A tryptophan on a helix, with acidic side chains around it, is the landmark of this site on ferredoxin, a small electron carrier. Every structure and binding effect described here is a computed estimate that only experiment could confirm.

The target sequence is MVKVTIDRPGCISCESCWTLCPDVFEQNPEDEFSEIMEQYRVNDNPAEGEVPEDLADCVWEAADSCPVTVIIVED

The starting design, a 70-residue helical minibinder, is SAAKRREFYKIVQRDFPKDEAKKIITAFKQLASLRAGGASAREVIREMEKRLRRPFNEPLVEAIEMALDN

Modelled complex:
């Protein structure tokens, strides 16, 4: 499992994360910030998730593309 | 390469508090294009140190050079 954390209030809604890794990231329709897909959330927290290793590369790609570095990956 | 950037991110996230790590990585992303424009890796690092108002230790400098040049 790979741990993923989003500093959601810092998100600028650039769309890169949910474009590159739509299985893990989506735009919250109310605040427009990036959030973790419900199935991967830790404690139902949209800012914290654990994802299987076969999604690690797209999670890293999303973190790399974020211009404000709000996505943190711990593998 | 993406692999060298990921190594740099891991080093920073390990060695710095979360807020500092975010600032270092964000500065790298903003200033890495200077390398493609002809600046040396050292010039990019100096600009990062200037923006962050702190000198970088040698392990961090090496990680940035690897991420910029590979």
């Amino acid at each position: 499992m790979v741990k993923v954390t989003i500093d959601r209030p810092g998100c600028i809604s650039c769309e890169s994360c949910w474009t590159l890794c739509p299985d893990v990231f989506e735009q919250n329709p109310e605040d427009e910030f990036s959030e973790i897909m419900e199935q991967y959330r830790v404690n139902d927290n949209p800012a914290e998730g654990e994802v299987p290793e076969d999604l690690a590369d797209c999670v890293w790609e999303a973190a790399d593309s974020c211009p404000v570095t709000v996505i943190i990956v711990e593998d | 390469s993406a692999a060298k950037r990921r190594e740099f991110y891991k080093i920073v996230q390990r060695d710095f508090p979360k807020d500092e790590a975010k600032k270092i990585i964000t500065a790298f992303k903003q200033l890495a294009s200077l390398r493609a424009g002809g600046a040396s890796a050292r010039e990019v690092i100096r600009e990062m140190e200037k923006r962050l108002r702190r000198p970088f230790n040698e392990p961090l400098v090496e990680a940035i050079e690897m991420a910029l040049d590979n």

The binder's first helix lies across the target's Asp57, Trp60 and Asp64, while its second reaches Asp7 and the loop carrying Thr69. Each variant is made from the best design so far, the template, and compared with it.

The first variant changes three residues in binder helix 1: Arg6 to Lys, Tyr9 to Leu and Gln13 to Arg. Arg6 pairs with the target's Asp57 and rests on Trp60, Tyr9 lies against Trp60 and hydrogen-bonds to Asp64, and Gln13 touches Ile72. With these mutations, the complex is predicted to form less readily. No reliable pose emerges, and although leucine cannot make the tyrosine's hydrogen bond, any of the three could be responsible.

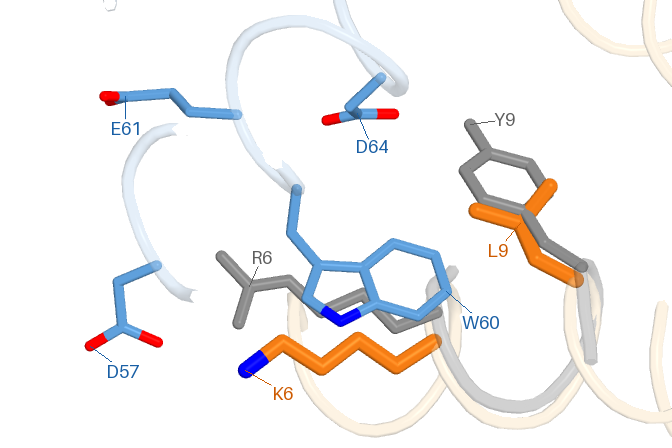
Arg6 to Lys and Tyr9 to Leu near Asp57, Trp60 and Asp64, with old side chains gray, new ones orange and target residues blue. The close-ups each come from a single predicted structure, whose polar contacts are dashed; the discussion ignores those that don't recur across predictions.

Next come Gln13 to Ile, Lys22 to Gln and Thr26 to Ile. Gln13 sits on the target's Ile72, while in helix 2 Lys22 forms a salt bridge with Asp7 and leans on Thr69, and Thr26 hydrogen-bonds to Thr69. Incorporating them reduces the predicted affinity. The binder's placement becomes uncertain, perhaps because a charge pair and a hydrogen bond are removed together.

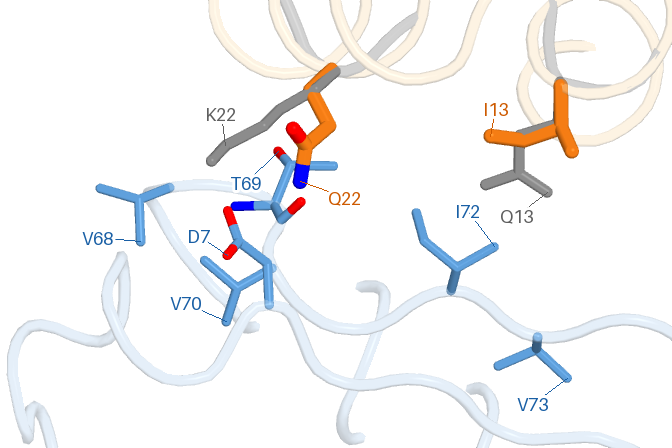
Lys22 to Gln and Gln13 to Ile, with the target's Asp7, Thr69 and Ile72.

Arg5 to Phe replaces a helix 1 residue that lies along the target's Asp64 and pairs with its charge. Compared with the template, this produces looser modelled binding. There is no dependable pose to inspect, but a phenyl ring is presumably a poor partner for a carboxylate.

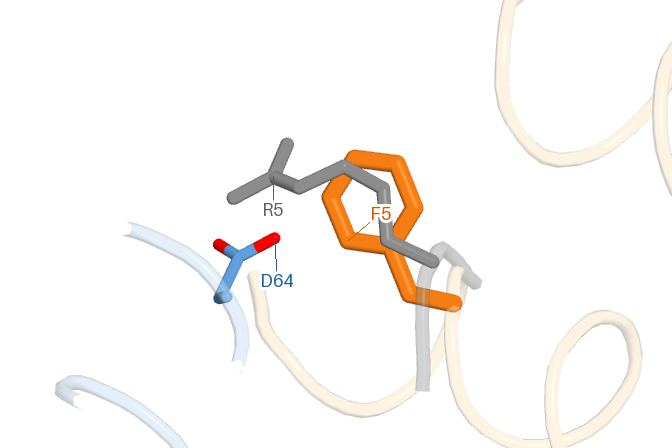
Arg5 to Phe beside the target's Asp64.

Tyr9 to Phe removes only the hydroxyl from the ring that contacts the target's Trp60 and Asp64. The prediction marks this as probably a worse binder. Its docking is unresolved even though the ring remains, which suggests that the hydrogen bond to Asp64 matters.

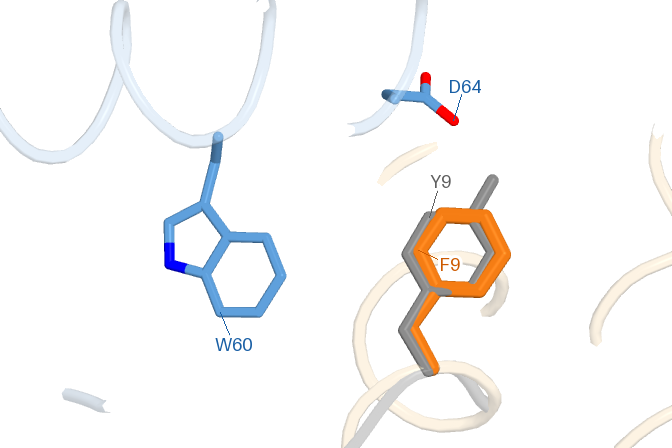
Tyr9 to Phe, with the target's Trp60 and Asp64.

Lys22 to Arg exchanges the basic residue that meets the target's Asp7 and Thr69. In silico, affinity is on par with the template. Arginine keeps both interactions and adds some packing on Asp7, so either long cation seems to serve. The template retains lysine.

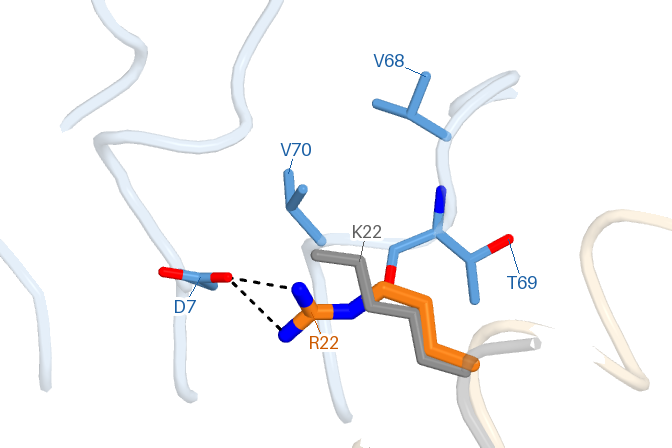
Lys22 to Arg near the target's Asp7 and Thr69.

Ile25 to Gln alters a helix 2 side chain resting on the target's Thr69. With it, the binder is expected to bind more tightly. Glutamine touches the same residue and makes no new hydrogen bond, so the contacts do not explain the gain, though an amide may suit this polar loop. Gln25 enters the template.

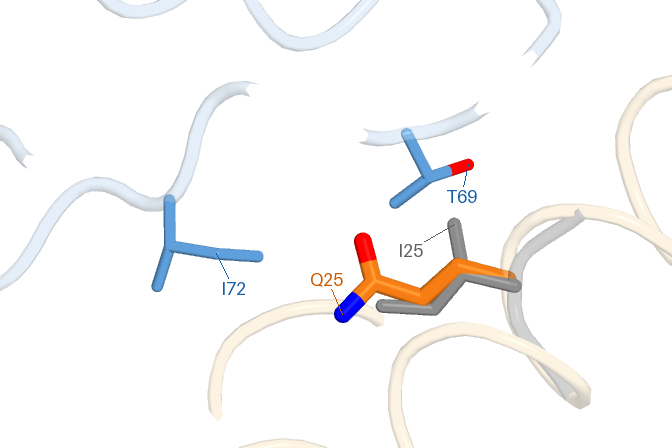
Ile25 to Gln, with the target's Thr69 and Ile72.

Another variant combines Lys10 to Ser, Gln13 to Met and Lys29 to Phe. Lys10 lies on the target's Trp60 and pairs with Asp75, and Gln13 is the starting design's contact with Ile72. Lys29, in helix 2, packs against Asp64 and hydrogen-bonds to Thr69 and the backbone of Ala63 and Cys66. The modelled complex forms far less readily, with no convincing arrangement. Losing two well-connected lysines is a plausible cause, but the effects cannot be separated.

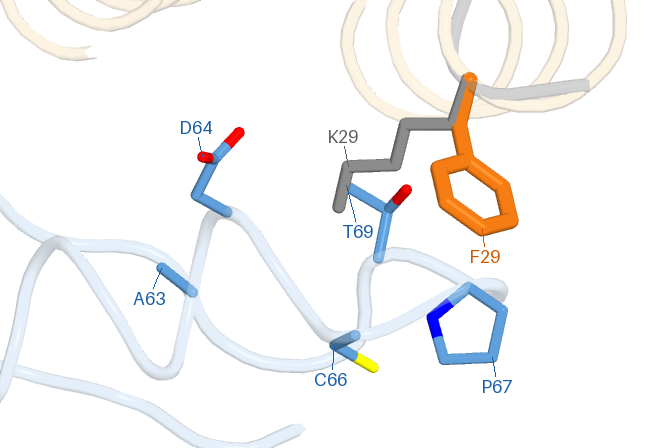
Lys29 to Phe among the target's Ala63, Asp64, Cys66 and Thr69.

Arg5 to Leu puts an aliphatic side chain in place of a salt bridge to the target's Asp64. Incorporating it sharply reduces predicted affinity and leaves the pose undefined. Both an aromatic and an aliphatic replacement have now fared poorly, pointing to the charge as what this position supplies.

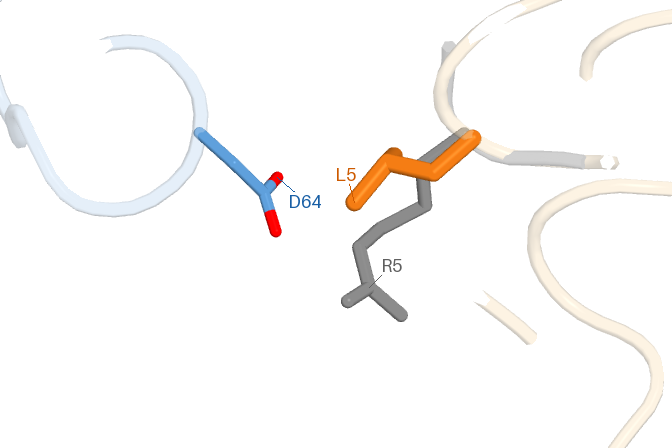
Arg5 to Leu next to the target's Asp64.

Ala2 to Met and Ala32 to Arg lengthen residues in helices 1 and 2, neither of which makes steady contact with the target. Against the template, the pair produces much tighter computed binding. Met2 settles on the target's Trp60, Glu61 and Asp64, while Arg32 forms a salt bridge with Asp64 and a hydrogen bond to its backbone. Both appear to extend the interface without giving anything up, though their shares are unknown. Both are carried forward.

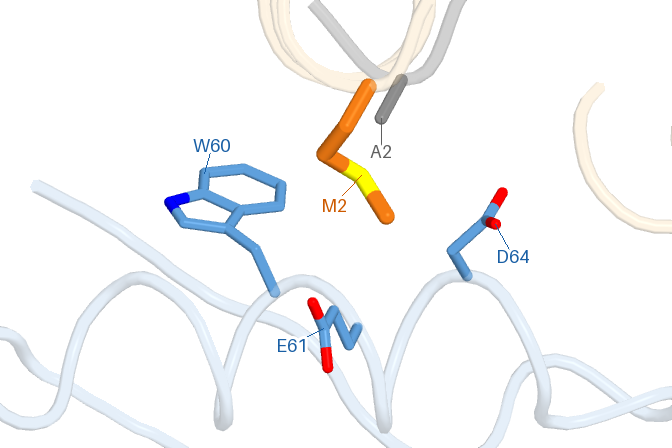
Ala2 to Met, with the target's Trp60, Glu61 and Asp64.

Lys10 to Leu changes the residue spanning the target's Trp60 and Asp75. By prediction, this is probably a much worse binder, and it finds no trustworthy pose. Leucine offers hydrocarbon for the indole but nothing for the aspartate, so lysine's reach and charge are likely needed.

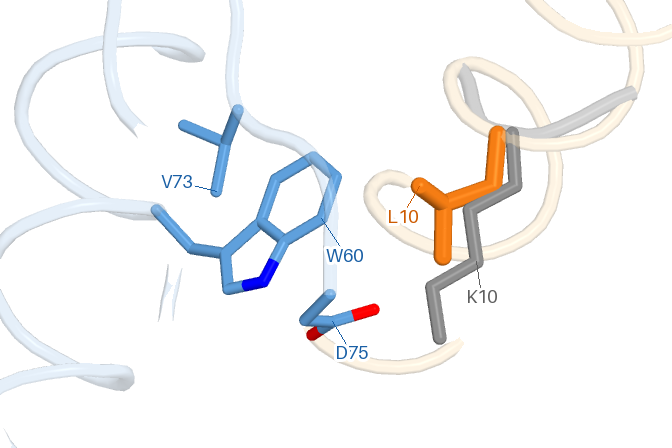
Lys10 to Leu near the target's Trp60 and Asp75.

Lys29 to Met keeps a long, unbranched chain against the target's Asp64 but removes the amine that bonds to Ala63, Cys66 and Thr69. In silico, affinity falls far below the template's, and the docking is uncertain. Since the shapes are similar, I infer that the ammonium group is the important part, meeting backbone carbonyls at the end of the target's helix.

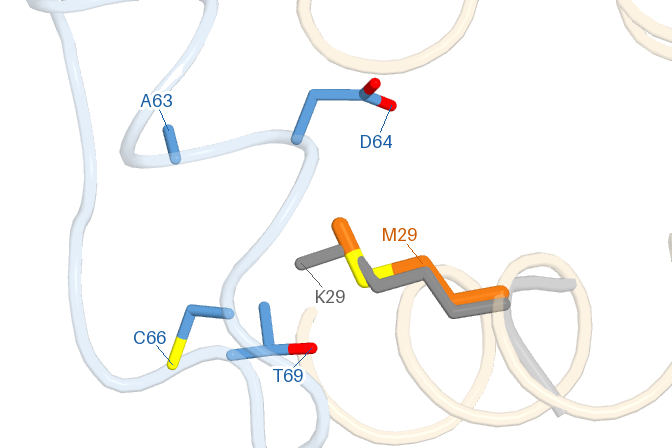
Lys29 to Met, with the target's Ala63, Asp64, Cys66 and Thr69.

Arg5 to Met, Arg6 to His and Tyr9 to Phe together alter the helix 1 face that meets the target's Asp57, Trp60 and Asp64. With these, the binder is expected to bind much less tightly. No clear pose survives, consistent with the earlier single mutations at positions 5 and 9. The histidine's own effect remains unknown.

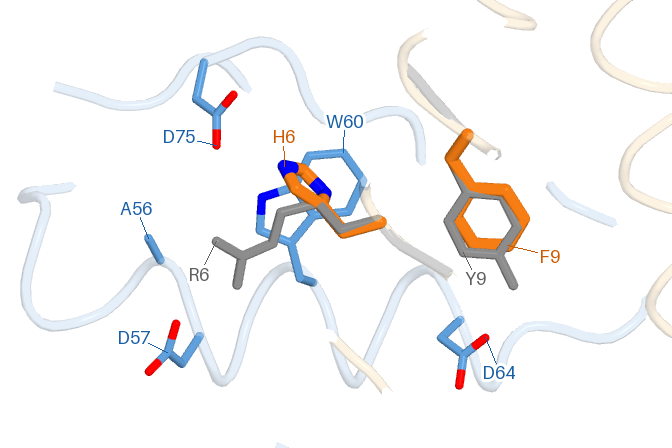
Arg6 to His and Tyr9 to Phe near the target's Asp57, Trp60 and Asp64.

Pro55 to Glu lies in a binder loop with no steady target contact. With this mutation, the complex is predicted to form more readily. Glutamate makes no lasting contact either, so the interface offers no explanation, and an effect on the binder's own fold is only a guess. Glu55 joins the template.

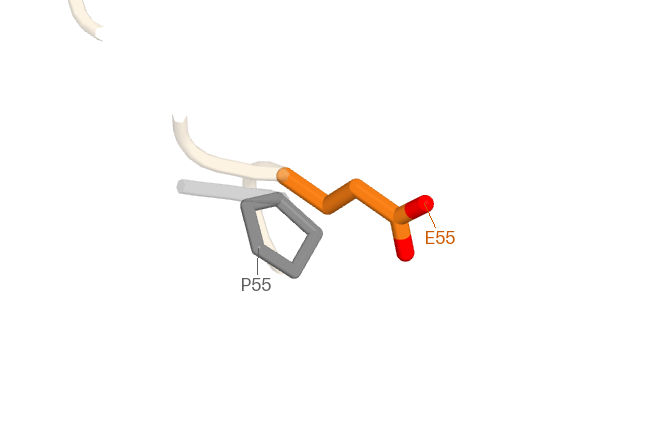
Pro55 to Glu, with no target residue close enough to be drawn.

The next variant carries Lys18 to Leu in binder helix 2, with Val61 to Ile and Asp69 to Asn in binder helix 4. None of the original residues consistently touches the target. Incorporating the three boosts predicted affinity. Leu18 now packs against the target's Ile72, as does Lys22, while Arg6 loses some packing on Asp57 but keeps its salt bridge. The helix 4 residues still make no steady contact. The new hydrophobic pairing is an appealing explanation, but it is not tested alone, and all three mutations are kept.

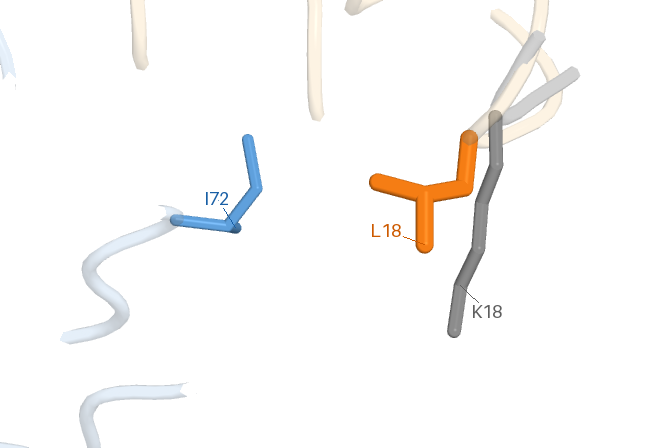
Lys18 to Leu beside the target's Ile72.

Lys10 to Gly and Lys29 to Trp replace the binder's link to Trp60 and Asp75 and its hydrogen bonds to Ala63, Cys66 and Thr69. Relative to the template, they produce far looser modelled binding, without a credible pose. This agrees with the single mutations of each lysine, and glycine may also weaken the helix.

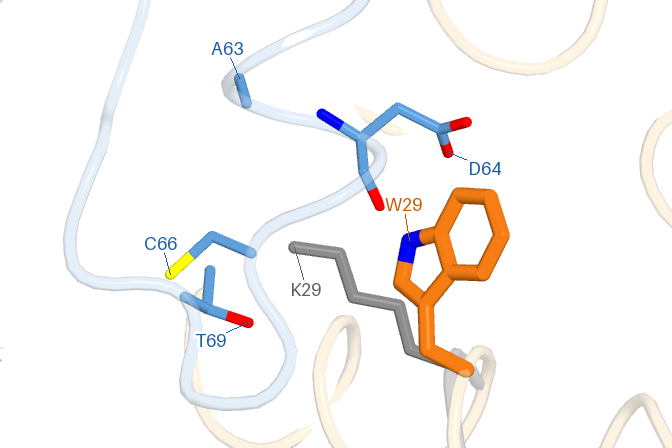
Lys29 to Trp among the target's Ala63, Asp64, Cys66 and Thr69.

Thr26 to Leu swaps out the hydroxyl-bearing residue that hydrogen-bonds to the target's Thr69. The calculation rates this as probably a much worse binder. Leucine still touches Thr69 but cannot bond to it, and its neighbours rearrange. Lys29 loses its own bond to Thr69 and gains one to the Asp64 backbone, where Arg32 loses one. Lys22 trades packing on Thr69 for a backbone hydrogen bond, and Gln13 gains contact with Ile72. The bulkier side chain seems to disturb a whole polar network.

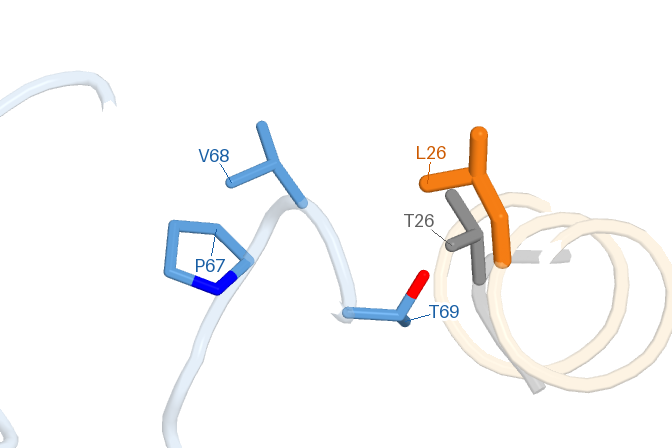
Thr26 to Leu, with the target's Pro67, Val68 and Thr69.

Gln25 to Leu, Lys29 to Phe and Arg32 to Leu all fall on helix 2. Gln25 rests on the target's Thr69, Lys29 bonds to Ala63, Cys66 and Thr69, and Arg32 holds Asp64. In silico, affinity declines steeply and no firm pose is found. Losing Lys29 might be enough, so this says little about the other two positions.

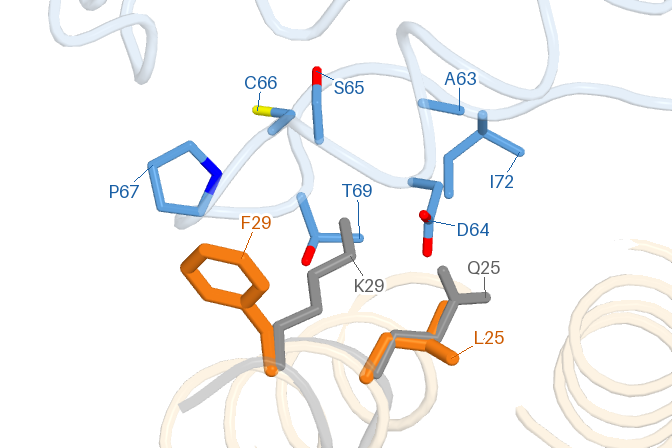
Lys29 to Phe and Gln25 to Leu near the target's Asp64, Cys66 and Thr69.

Met2 to Trp and Arg6 to Met change two binder residues lying on the target's Trp60, with Met2 also touching Asp64 and Arg6 pairing with Asp57. With both, the binder is expected to bind far less tightly. Its position is poorly determined, and either crowding by the new indole or the lost salt bridge could be the reason.

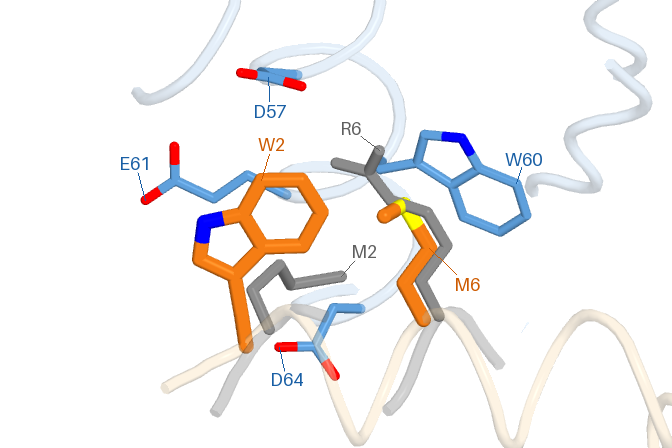
Met2 to Trp and Arg6 to Met, with the target's Asp57, Trp60, Glu61 and Asp64.

The best design overall carries Ala2 to Met, Lys18 to Leu, Ile25 to Gln, Ala32 to Arg, Pro55 to Glu, Val61 to Ile and Asp69 to Asn. It has a confidently modelled interface and is predicted to bind far better than the starting design.

Its sequence is SMAKRREFYKIVQRDFPLDEAKKIQTAFKQLRSLRAGGASAREVIREMEKRLRREFNEPLIEAIEMALNN

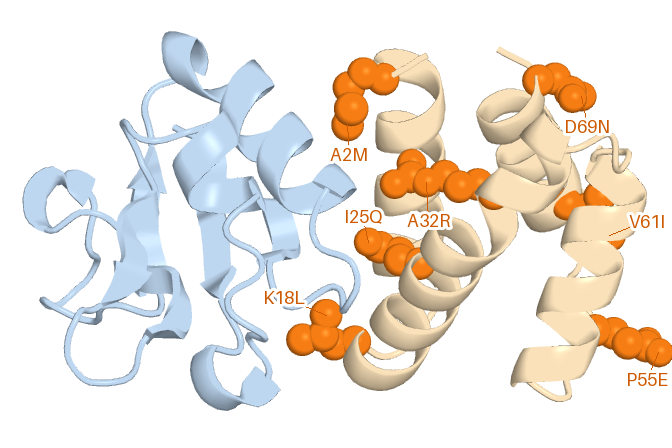
The final complex, with the target pale blue, the binder pale orange and side chains that differ from the start as orange spheres.

For this target, the predictions favor a basic, hydrogen-bonding face with hydrophobic contacts at its edges. The target's Asp64 is the hub, engaged by the binder's Arg5, Arg32 and Tyr9 hydroxyl. Binder positions 6 and 10 suit long cations that lie on Trp60 and reach Asp57 and Asp75, though Arg6 is never changed alone. Position 22 accepts lysine or arginine opposite Asp7. Around the target's Thr69, the preferred binder residues are Gln25, a small hydroxyl at 26, and Lys29, which also bonds to the backbone of Ala63 and Cys66, while Gln13 bonds to the backbone of Val73.

Added hydrophobic contact looks most promising where the binder previously touched nothing, as with Met2 on Trp60 and Leu18 on Ile72, although each arrives with other mutations. What the predictions consistently disfavor is trading a salt bridge or hydrogen bond for a nonpolar side chain, above all at binder positions 5, 9, 10, 26 and 29.